The target is a bacterial cyclic nucleotide-binding domain-containing protein.

Target sequence: MGIEKITEILRMCELFRELSDNELESIAKSGRIEKFESGEKIYEQGSIGTKLYILSEGRVTLERRVDLGGVRAANITVFALKEQKNRRLMGGWCALVGEQHVQMCSAVCEKPTKVISMRCSDLRETIIKDSTMRIKILEKLILLLRDRIYSSYEAIETL

Starting minibinder sequence: MSEAMKTLQPDLLYIAANYDEEDFKELTQRPKDAVMPVLTPEEQKEFLELDAAIHRAYERRKNQ

Folding the sequences together gives this model.
């Protein structure tokens, strides 16, 4: 059984850290543990996203296939998620606001990996029923997006 | 700037903006290993210049 384990992992996740134990438990009911082997893709660039994933154990790289002109292409790693970090969320953030999304990268497991998977529709249904929880999650999302914008400006300034 | 670099630059900047200190060397090396075998010599020079700029910025940040 995994509800207590799932709740504990959610408590570590960057998006859900401000939720109460009851709020975490209600979200955890929508979660399932999925296991992947080294080399497997959790989702693939270009596919339609219907689930959010939260890293429990293992290591996942986010990769993008880029076309370099002619018939040349490369798969480049743009981020990595590790079990030792709080940044654990992968999949489309747009699903939290009720939009279908196209995966912008592939999520590739670098070793045996466990994730919590949640259908975006189930998570959204849970959030919509509880305005206090919804406000906490949306506020955290806004702060995370702000930090991403800030970091992008800092990177541009190094050019 | 070559068309290849125009395609790669946004992803390299994203990498530079988002990596923490422990991962920086490994995760900047991965795109380099992926693209160098398929870039022309001129494109390789462009890539290496961008890579060096990103590393200099990282070293300044680390020393602050």
């Amino acid at each position: 059984m995994g509800i207590e384990k799932i709740t504990e992992i959610l408590r570590m996740c960057e998006l859900f850290r401000e939720l109460s134990d009851n709020e975490l438990e209600s979200i955890a009911k929508s979660g399932r543990i999925e296991k992947f082997e080294s080399g497997e893709k959790i989702y693939e660039q270009g596919s339609i996203g219907t689930k959010l994933y939260i890293l429990s154990e293992g290591r996942v790289t986010l990769e993008r296939r880029v076309d370099l002109g002619g018939v040349r292409a490369a798969n480049i790693t743009v981020f990595a998620l590790k079990e030792q970090k709080n940044r654990r969320l992968m999949g489309g953030w747009c699903a939290l606001v009720g939009e279908q999304h196209v995966q912008m990268c592939s999520a590739v497991c670098e070793k045996p990996t466990k994730v919590i998977s949640m259908r975006c529709s189930d998570l959204r249904e849970t959030i919509i029923k509880d305005s206090t929880m919804r406000i906490k999650i949306l506020e955290k999302l806004i702060l995370l997006l702000r930090d991403r914008i800030y970091s992008s400006y800092e990177a541009i300034e190094t050019l | 700037m070559s068309e290849a670099m125009k395609t790669l630059q946004p992803d390299l900047l994203y990498i530079a903006a988002n990596y923490d200190e422990e991962d920086f060397k490994e995760l900047t090396q991965r795109p380099k290993d992926a693209v160098m075998p398929v870039l022309t010599p001129e494109e390789q020079k462009e890539f290496l210049e961008l890579d060096a700029a990103i590393h200099r910025a990282y070293e300044r940040r680390k020393n602050q």

All structures and binding outcomes described here are computed predictions rather than measurements.

## Design 1: A4L, I15S, E26Q

In the binder's first helix, Ala4 rests on target Leu68 and Ile15 on target Val78. In the second, Glu26 forms a salt bridge with target Arg59. Mutating all three is computed to be strongly unfavorable, and no reliable binding pose emerges. Crowding at position 4, lost hydrophobic surface and lost charge are all possible causes. The starting design remains the reference, the best so far.

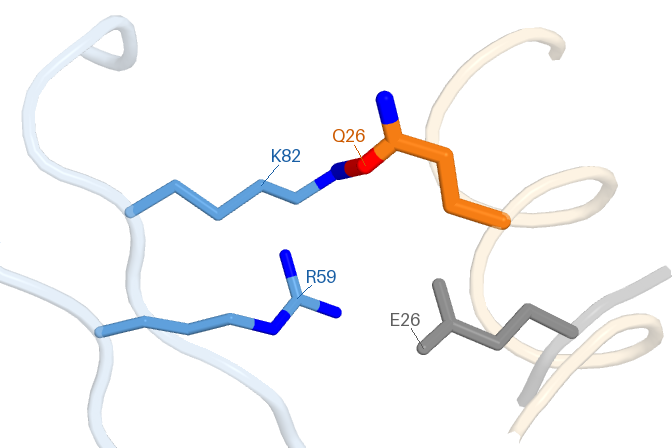
E26Q near target Arg59 and Lys82, with the old side chain gray, the new one orange and target residues blue. These views use one predicted model apiece and draw its polar contacts as dashes; the text follows the consensus of the predictions, so the two can differ.

## Design 2: Y19N

Binder Tyr19, in the loop after the first helix, has no consistent contact with the target. Swapping it for asparagine is computed to be neutral, so the reference stays. Asn19 hydrogen bonds to the backbone of target Val78 and lies against Phe79. However, binder Asn18 loses its hydrogen bond to target Arg87, and binder Glu22 its salt bridge to Lys85, which may cancel the gain.

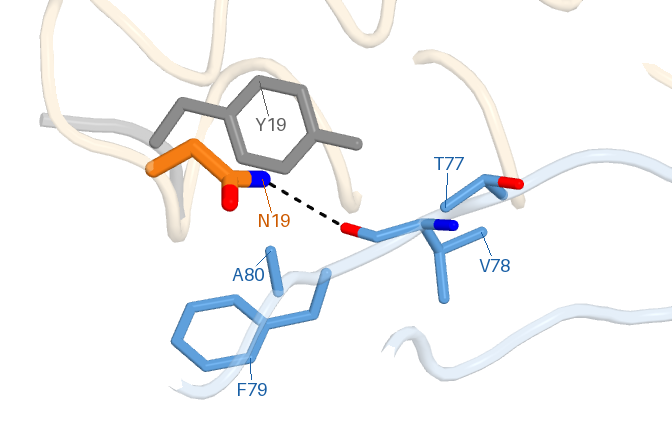
Y19N beside target Thr77, Val78, Phe79 and Ala80.

## Design 3: D23E, L27W, E43W

Binder Asp23 and Leu27, in the second helix, meet target Lys82 and Ala80 respectively, while Glu43 in the third pairs with target Arg72. These mutations are expected to hurt badly and are dropped. The binder has no dependable pose. Two bulky tryptophans may be hard to fit, and one removes an acid, but the effects cannot be separated.

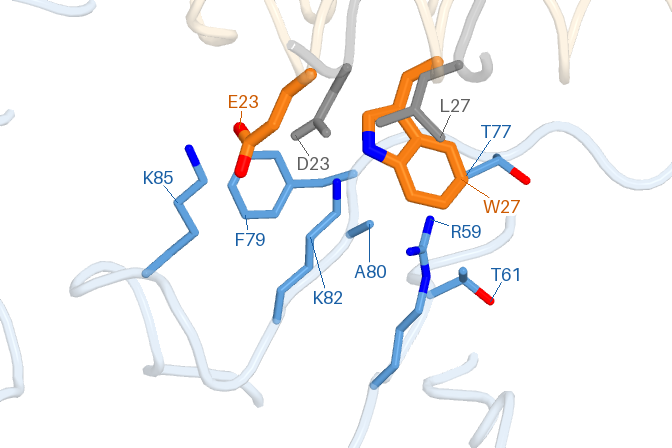
L27W and D23E among target residues including Phe79, Ala80, Lys82 and Lys85.

## Design 4: E43Y

Here only binder Glu43, the salt bridge partner of target Arg72, changes. Tyrosine is computed to be highly unfavorable, again leaving the pose uncertain, and the reference stands. This suggests that the charge pair anchors the binder and that an aromatic ring cannot stand in for it. Losing Glu43 could also be enough to explain design 3.

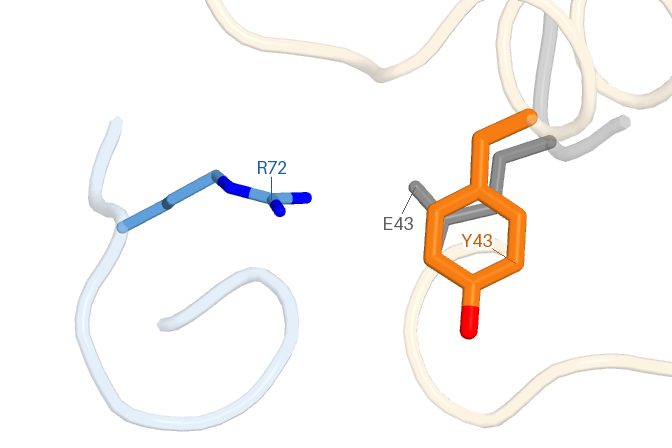
E43Y next to target Arg72.

## Design 5: A4F, D11S, A57M

Binder Ala4 touches target Leu68, and Ala57 in the third helix touches Thr158. Binder Asp11, in the first helix, pairs with target Arg64 and contacts Ile76 and Val78. The combination is expected to hurt and is set aside. Phe4 still meets Leu68, Met57 moves to Ala155, and Ser11 gives up the salt bridge while bonding to the Val78 backbone. Binder Leu8, Tyr14 and Ile15 lose hydrophobic contacts, so the first helix probably sits less snugly.

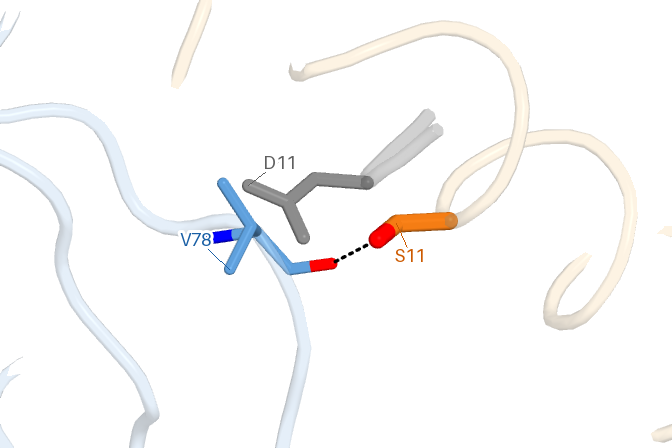
D11S at target Val78, with the old binder superimposed on the new pose.

## Design 6: A4V

Binder Ala4, against target Leu68, now grows on its own. Even this modest enlargement is computed to be unfavorable, and alanine stays. Val4 touches the same leucine, so the contacts offer no explanation. Valine's branched side chain suits helices less well than alanine, and space may be tight, which would also fit the designs with leucine and phenylalanine here.

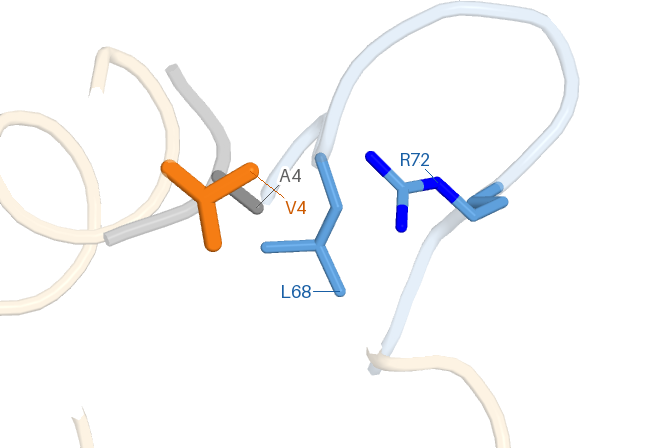
A4V near target Leu68 and Arg72.

## Design 7: D11I, Y14F, A53K

Binder Asp11 pairs with target Arg64. Tyr14, a turn along, lies on target Val78 and hydrogen bonds to Arg87, while Ala53 in the third helix grazes Thr158. Together the mutations are expected to make little difference, and none is kept. Ile11 and Lys53 only brush the target, and Phe14 keeps Val78 but lacks the hydroxyl for Arg87. Binder Tyr19 gains hydrogen bonds to the target backbone from Val78 to Ala80, perhaps making up for the losses.

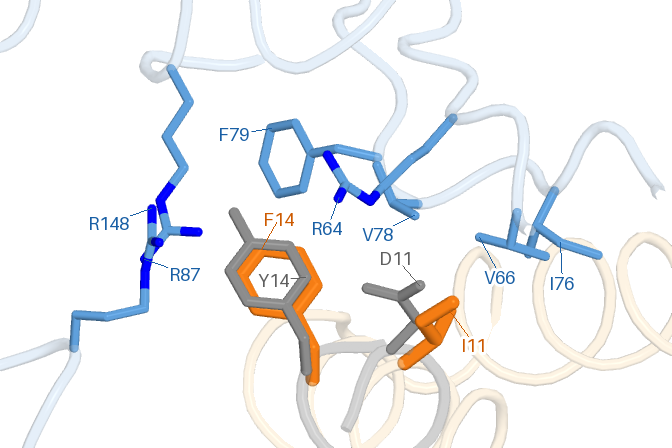
D11I and Y14F with target residues including Arg64, Ile76, Val78 and Arg87.

## Design 8: E26K

This mutation reverses the charge of binder Glu26, which pairs with target Arg59 but also lies near target Glu110. The reversal is expected to hurt, so glutamate remains. Lys26 finds no lasting partner, and binder Glu22 loses its bridge to target Lys85. Attraction to the arginine apparently matters more than relieving repulsion from Glu110.

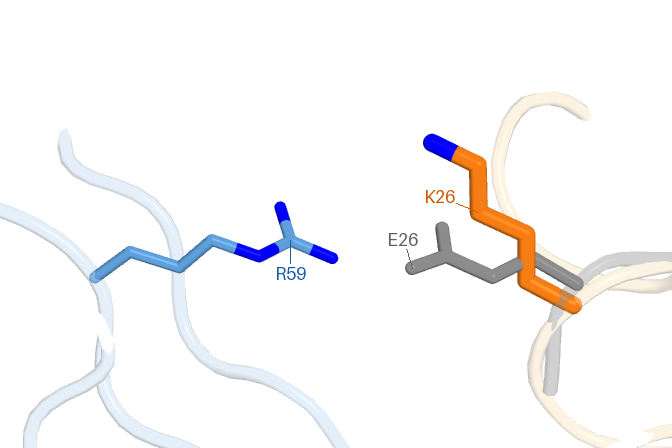
E26K beside target Arg59.

## Design 9: N18Q, Y19N, A53R

Binder Asn18, at the end of the first helix, touches target Phe79 and hydrogen bonds to Arg87 and Arg148. Tyr19 has no regular partner, and Ala53 grazes target Thr158. This set is computed to be strongly favorable and becomes the new reference.

Gln18 lies along target Arg148, bonding to its backbone and to Ser152. Asn19 again binds the Val78 backbone and meets Phe79, while Arg53 only brushes Leu159. Binder Asp23 and Glu26 gain salt bridges to target Lys85 and Lys82 respectively. Since Y19N alone was neutral, the gain probably needs at least one of the other mutations.

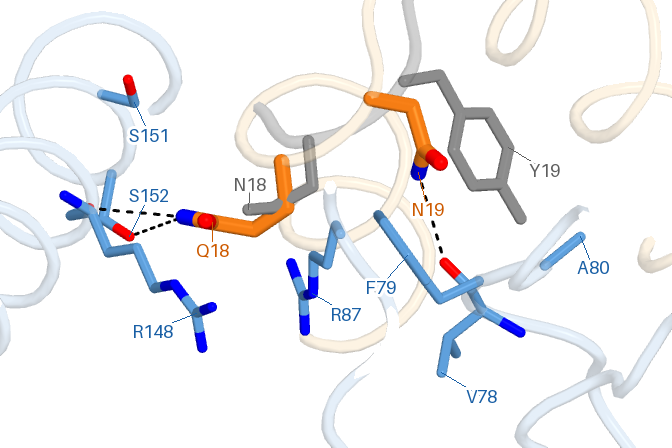
N18Q and Y19N among target residues including Val78, Phe79, Arg148 and Ser152.

## Design 10: Q9Y, D11M, N19F

Binder Gln9, in the first helix, skims target Leu159, Asp11 pairs with target Arg64, and Asn19 bonds to the Val78 backbone. Making all three more hydrophobic is expected to hurt severely, and the reference holds. Tyr9 settles on Leu159 and Met11 on Arg64, Val66 and Ile76, but Phe19 hardly reaches the target. Binder Gln18 also loses Arg148 and Ser152. The added nonpolar contact seems a poor trade for these polar interactions.

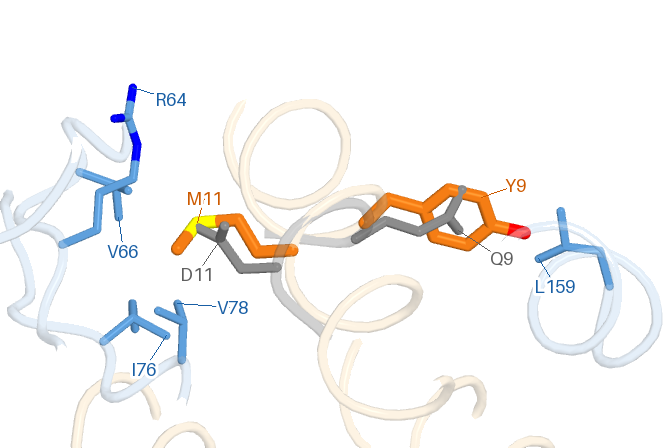
D11M and Q9Y with target Arg64, Val66, Ile76, Val78 and Leu159.

## Design 11: T7R, A17D, Q18Y

Along the binder's first helix, Thr7 lightly touches target Val66 and Asp67, Ala17 rests on Ser151, and Gln18 bonds to Arg148 and Ser152. The result is computed to be unfavorable and is not kept. Arg7 gains a salt bridge to Asp67, and Asp17 a hydrogen bond to Ser152. Tyr18 still leans on Arg148 but makes none of glutamine's hydrogen bonds, a plausible cost, though not an isolated one.

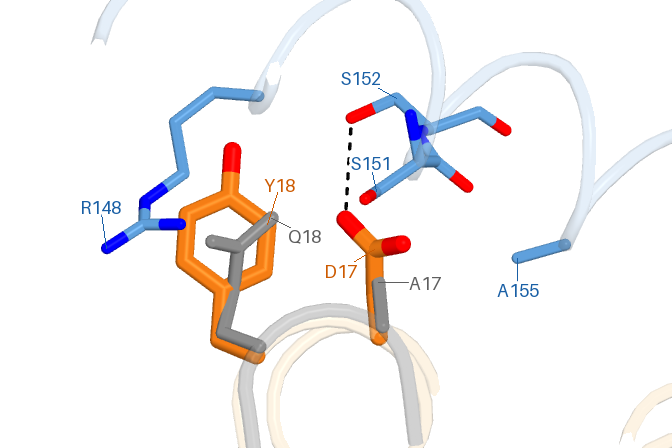
Q18Y and A17D facing target Arg148, Ser151, Ser152 and Ala155.

## Design 12: D23S, V38F, E43G

Binder Asp23 pairs with target Lys82 and Lys85. Both Val38, through a backbone hydrogen bond in the second helix, and Glu43, through its charge, hold target Arg72. These mutations are expected to hurt greatly and are discarded. No trustworthy pose remains, as with the earlier replacements of Glu43. Its loss may suffice, although removing Asp23 and enlarging Val38 could contribute.

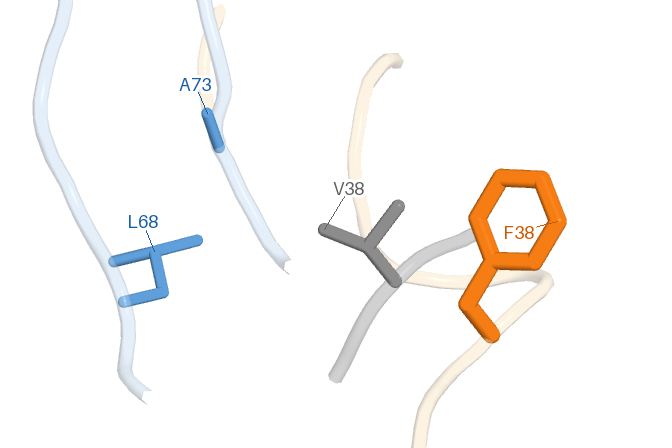
V38F near target Leu68 and Ala73, with the variant superimposed on the earlier design's pose.

## Design 13: A16L

Binder Ala16, in the first helix, makes no sustained target contact. Leucine here is expected to neither help nor hurt, leaving the reference unchanged. Leu16 reaches target Ala155, while binder Leu27 loses touch with target Ala80. There seems to be room for a larger side chain, but little net reward.

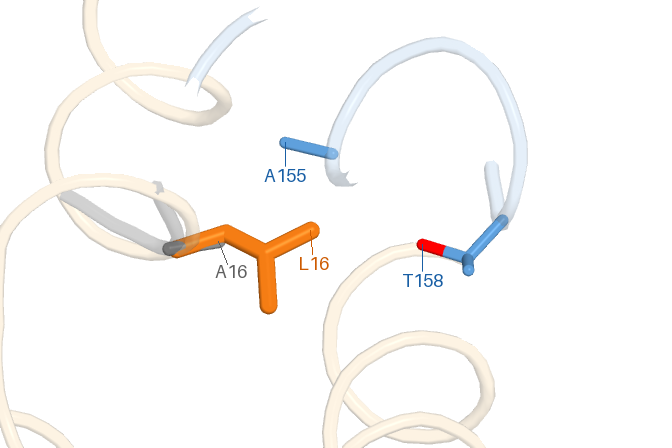
A16L beside target Ala155 and Thr158.

## Design 14: T7I

Binder Thr7 makes only glancing contact with target Val66 and Asp67. The move to isoleucine is computed to be unfavorable, so threonine stays. Ile7 finds target Leu68, but farther along the binder, Gln18 loses target Ser152, Glu22 loses Lys85 and Leu27 loses Ala80. The new contact may pull the binder slightly out of position.

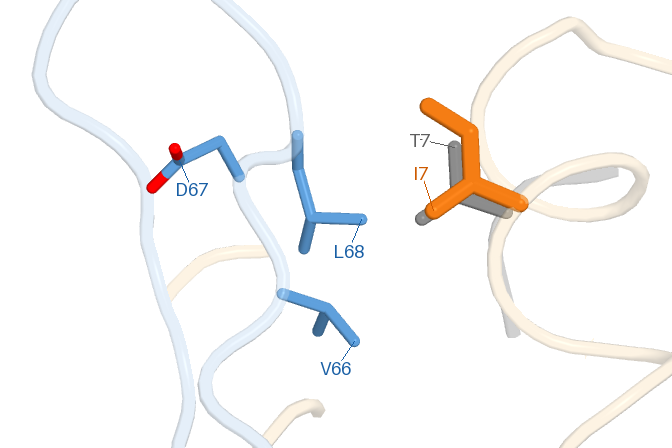
T7I near target Val66, Asp67 and Leu68.

## Design 15: I15M, A17M, I54F

Binder Ile15 sits on target Val78, Ala17 on Ser151, and Ile54, in the third helix, on Leu159. Changing these together is expected to hurt, and the design is dropped. Each new residue keeps its partner, and Met17 adds Ala155. Yet binder Leu13 loses target Leu159 and Gln18 loses Ser152, suggesting that the longer or bulkier side chains disturb their neighbors.

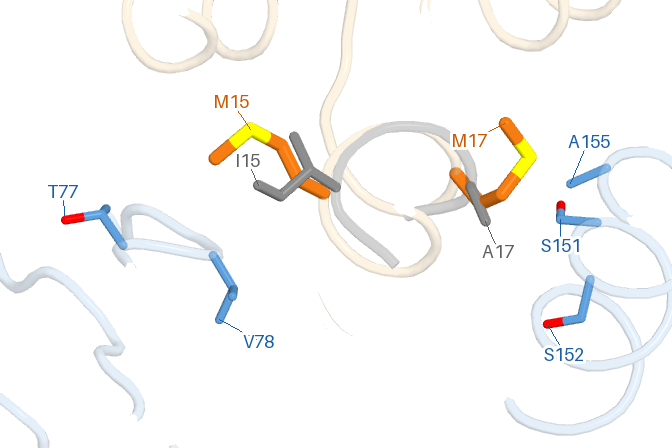
A17M and I15M with target Thr77, Val78, Ser151, Ser152 and Ala155.

## Design 16: Q18N

Binder Gln18, which bonds to the target's Arg148 backbone and Ser152, returns to asparagine while Asn19 and Arg53 remain. This is computed to be unfavorable, so glutamine is retained. Asn18 touches target Phe79 but loses those hydrogen bonds. The amide group is the same, so glutamine's extra methylene probably supplies the needed reach. This isolates Gln18 as a contributor to the gain in design 9.

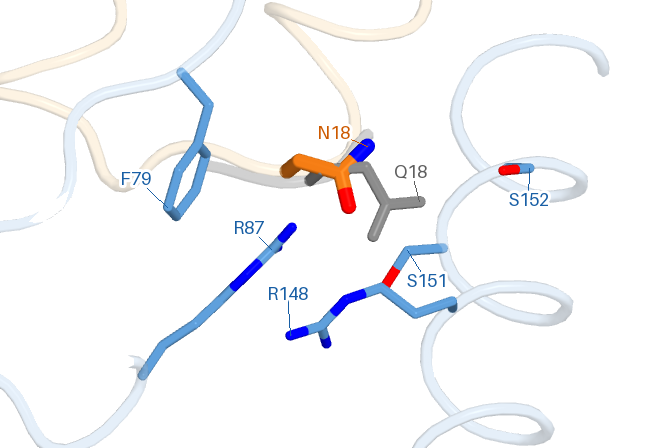
Q18N among target Phe79, Arg87, Arg148, Ser151 and Ser152.

## Design 17: P31A

Binder Pro31 lies within the second helix, against target Ile76. Alanine is expected to help, and this design becomes the reference. Ala31 keeps the Ile76 contact, while binder Leu27 now meets target Thr77 and Arg30 hydrogen bonds to it. Proline constrains the backbone and lacks an amide hydrogen, so removing it may let the helix settle against the target strand. That apparently outweighs losing some salt bridges to target Lys82 and Lys85.

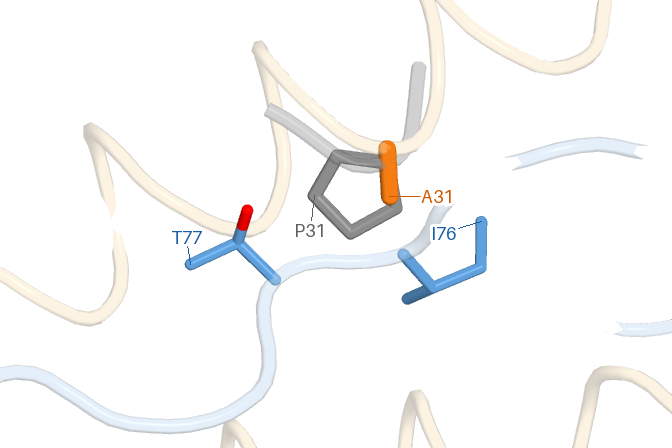
P31A next to target Ile76 and Thr77.

## Design 18: I54E

Binder Ile54 makes a hydrophobic contact with Leu159, the target's last residue. Glutamate in its place is computed to be very unfavorable, with no credible pose, and isoleucine stays. A charge is probably costly against this nonpolar partner, and it may also upset the binder's own packing.

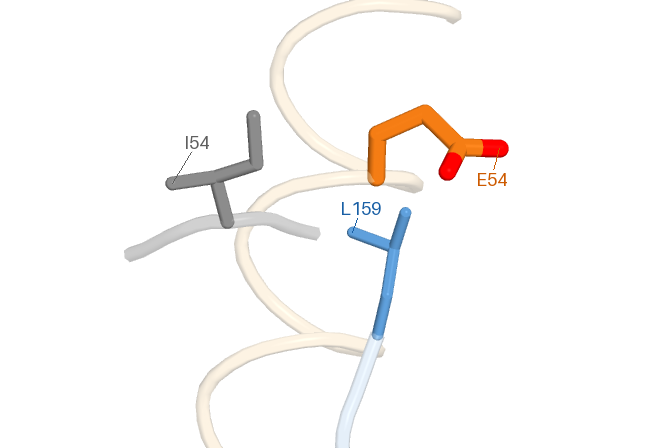
I54E at target Leu159, with the variant superimposed on the earlier design's pose.

## What the predictions favor

Design 17 is the best overall, carrying N18Q, Y19N, P31A and A53R. Its interface is modelled with confidence, and it is predicted to bind far better than the start.

Final sequence: MSEAMKTLQPDLLYIAAQNDEEDFKELTQRAKDAVMPVLTPEEQKEFLELDARIHRAYERRKNQ

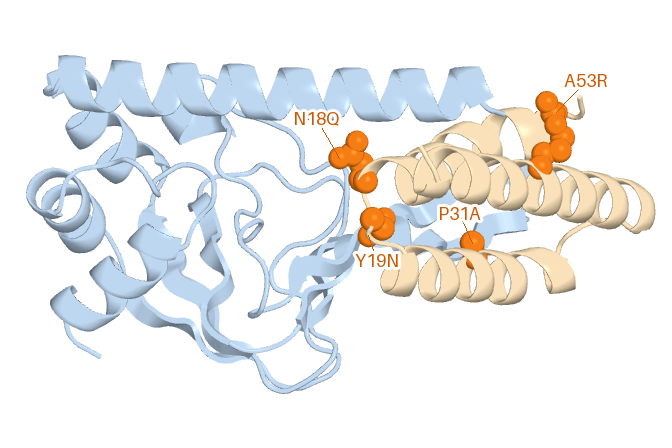
The final complex, with the target pale blue, the binder pale orange and side chains that differ from the start as orange spheres.

The predictions favor acids facing the target's basic residues, above all binder Glu43 at Arg72, and also Glu26 at Arg59. Binder Asp11, Asp20 and Asp23 pair with target Arg64, Lys85 and Lys82, although none is tested alone.

Nonpolar side chains cover the target's strands: binder Leu8 at Leu68 and Ile76, Tyr14 and Ile15 at Val78, and Leu27 from Thr77 to Phe79. On the target's final helix, binder Leu13 and Ile54 cover Leu159, and position 54 appears to need a hydrophobic residue. Binder Arg53, Arg60 and Arg61 add hydrogen bonds at that helix's end.

Between strands and helix, the predictions favor glutamine at binder position 18, long enough to bond to the Arg148 backbone. Asn19 binds the Val78 backbone beside it, though it brings no gain alone. At position 31, alanine is preferred to proline against target Ile76.

The changes to avoid are replacing Glu43, reversing the charge at 26, shortening Gln18, putting an acid at 54, and adding hydrophobic bulk at 4 or 7. A new contact is a poor guide by itself, since it often comes with losses elsewhere in the modelled interface.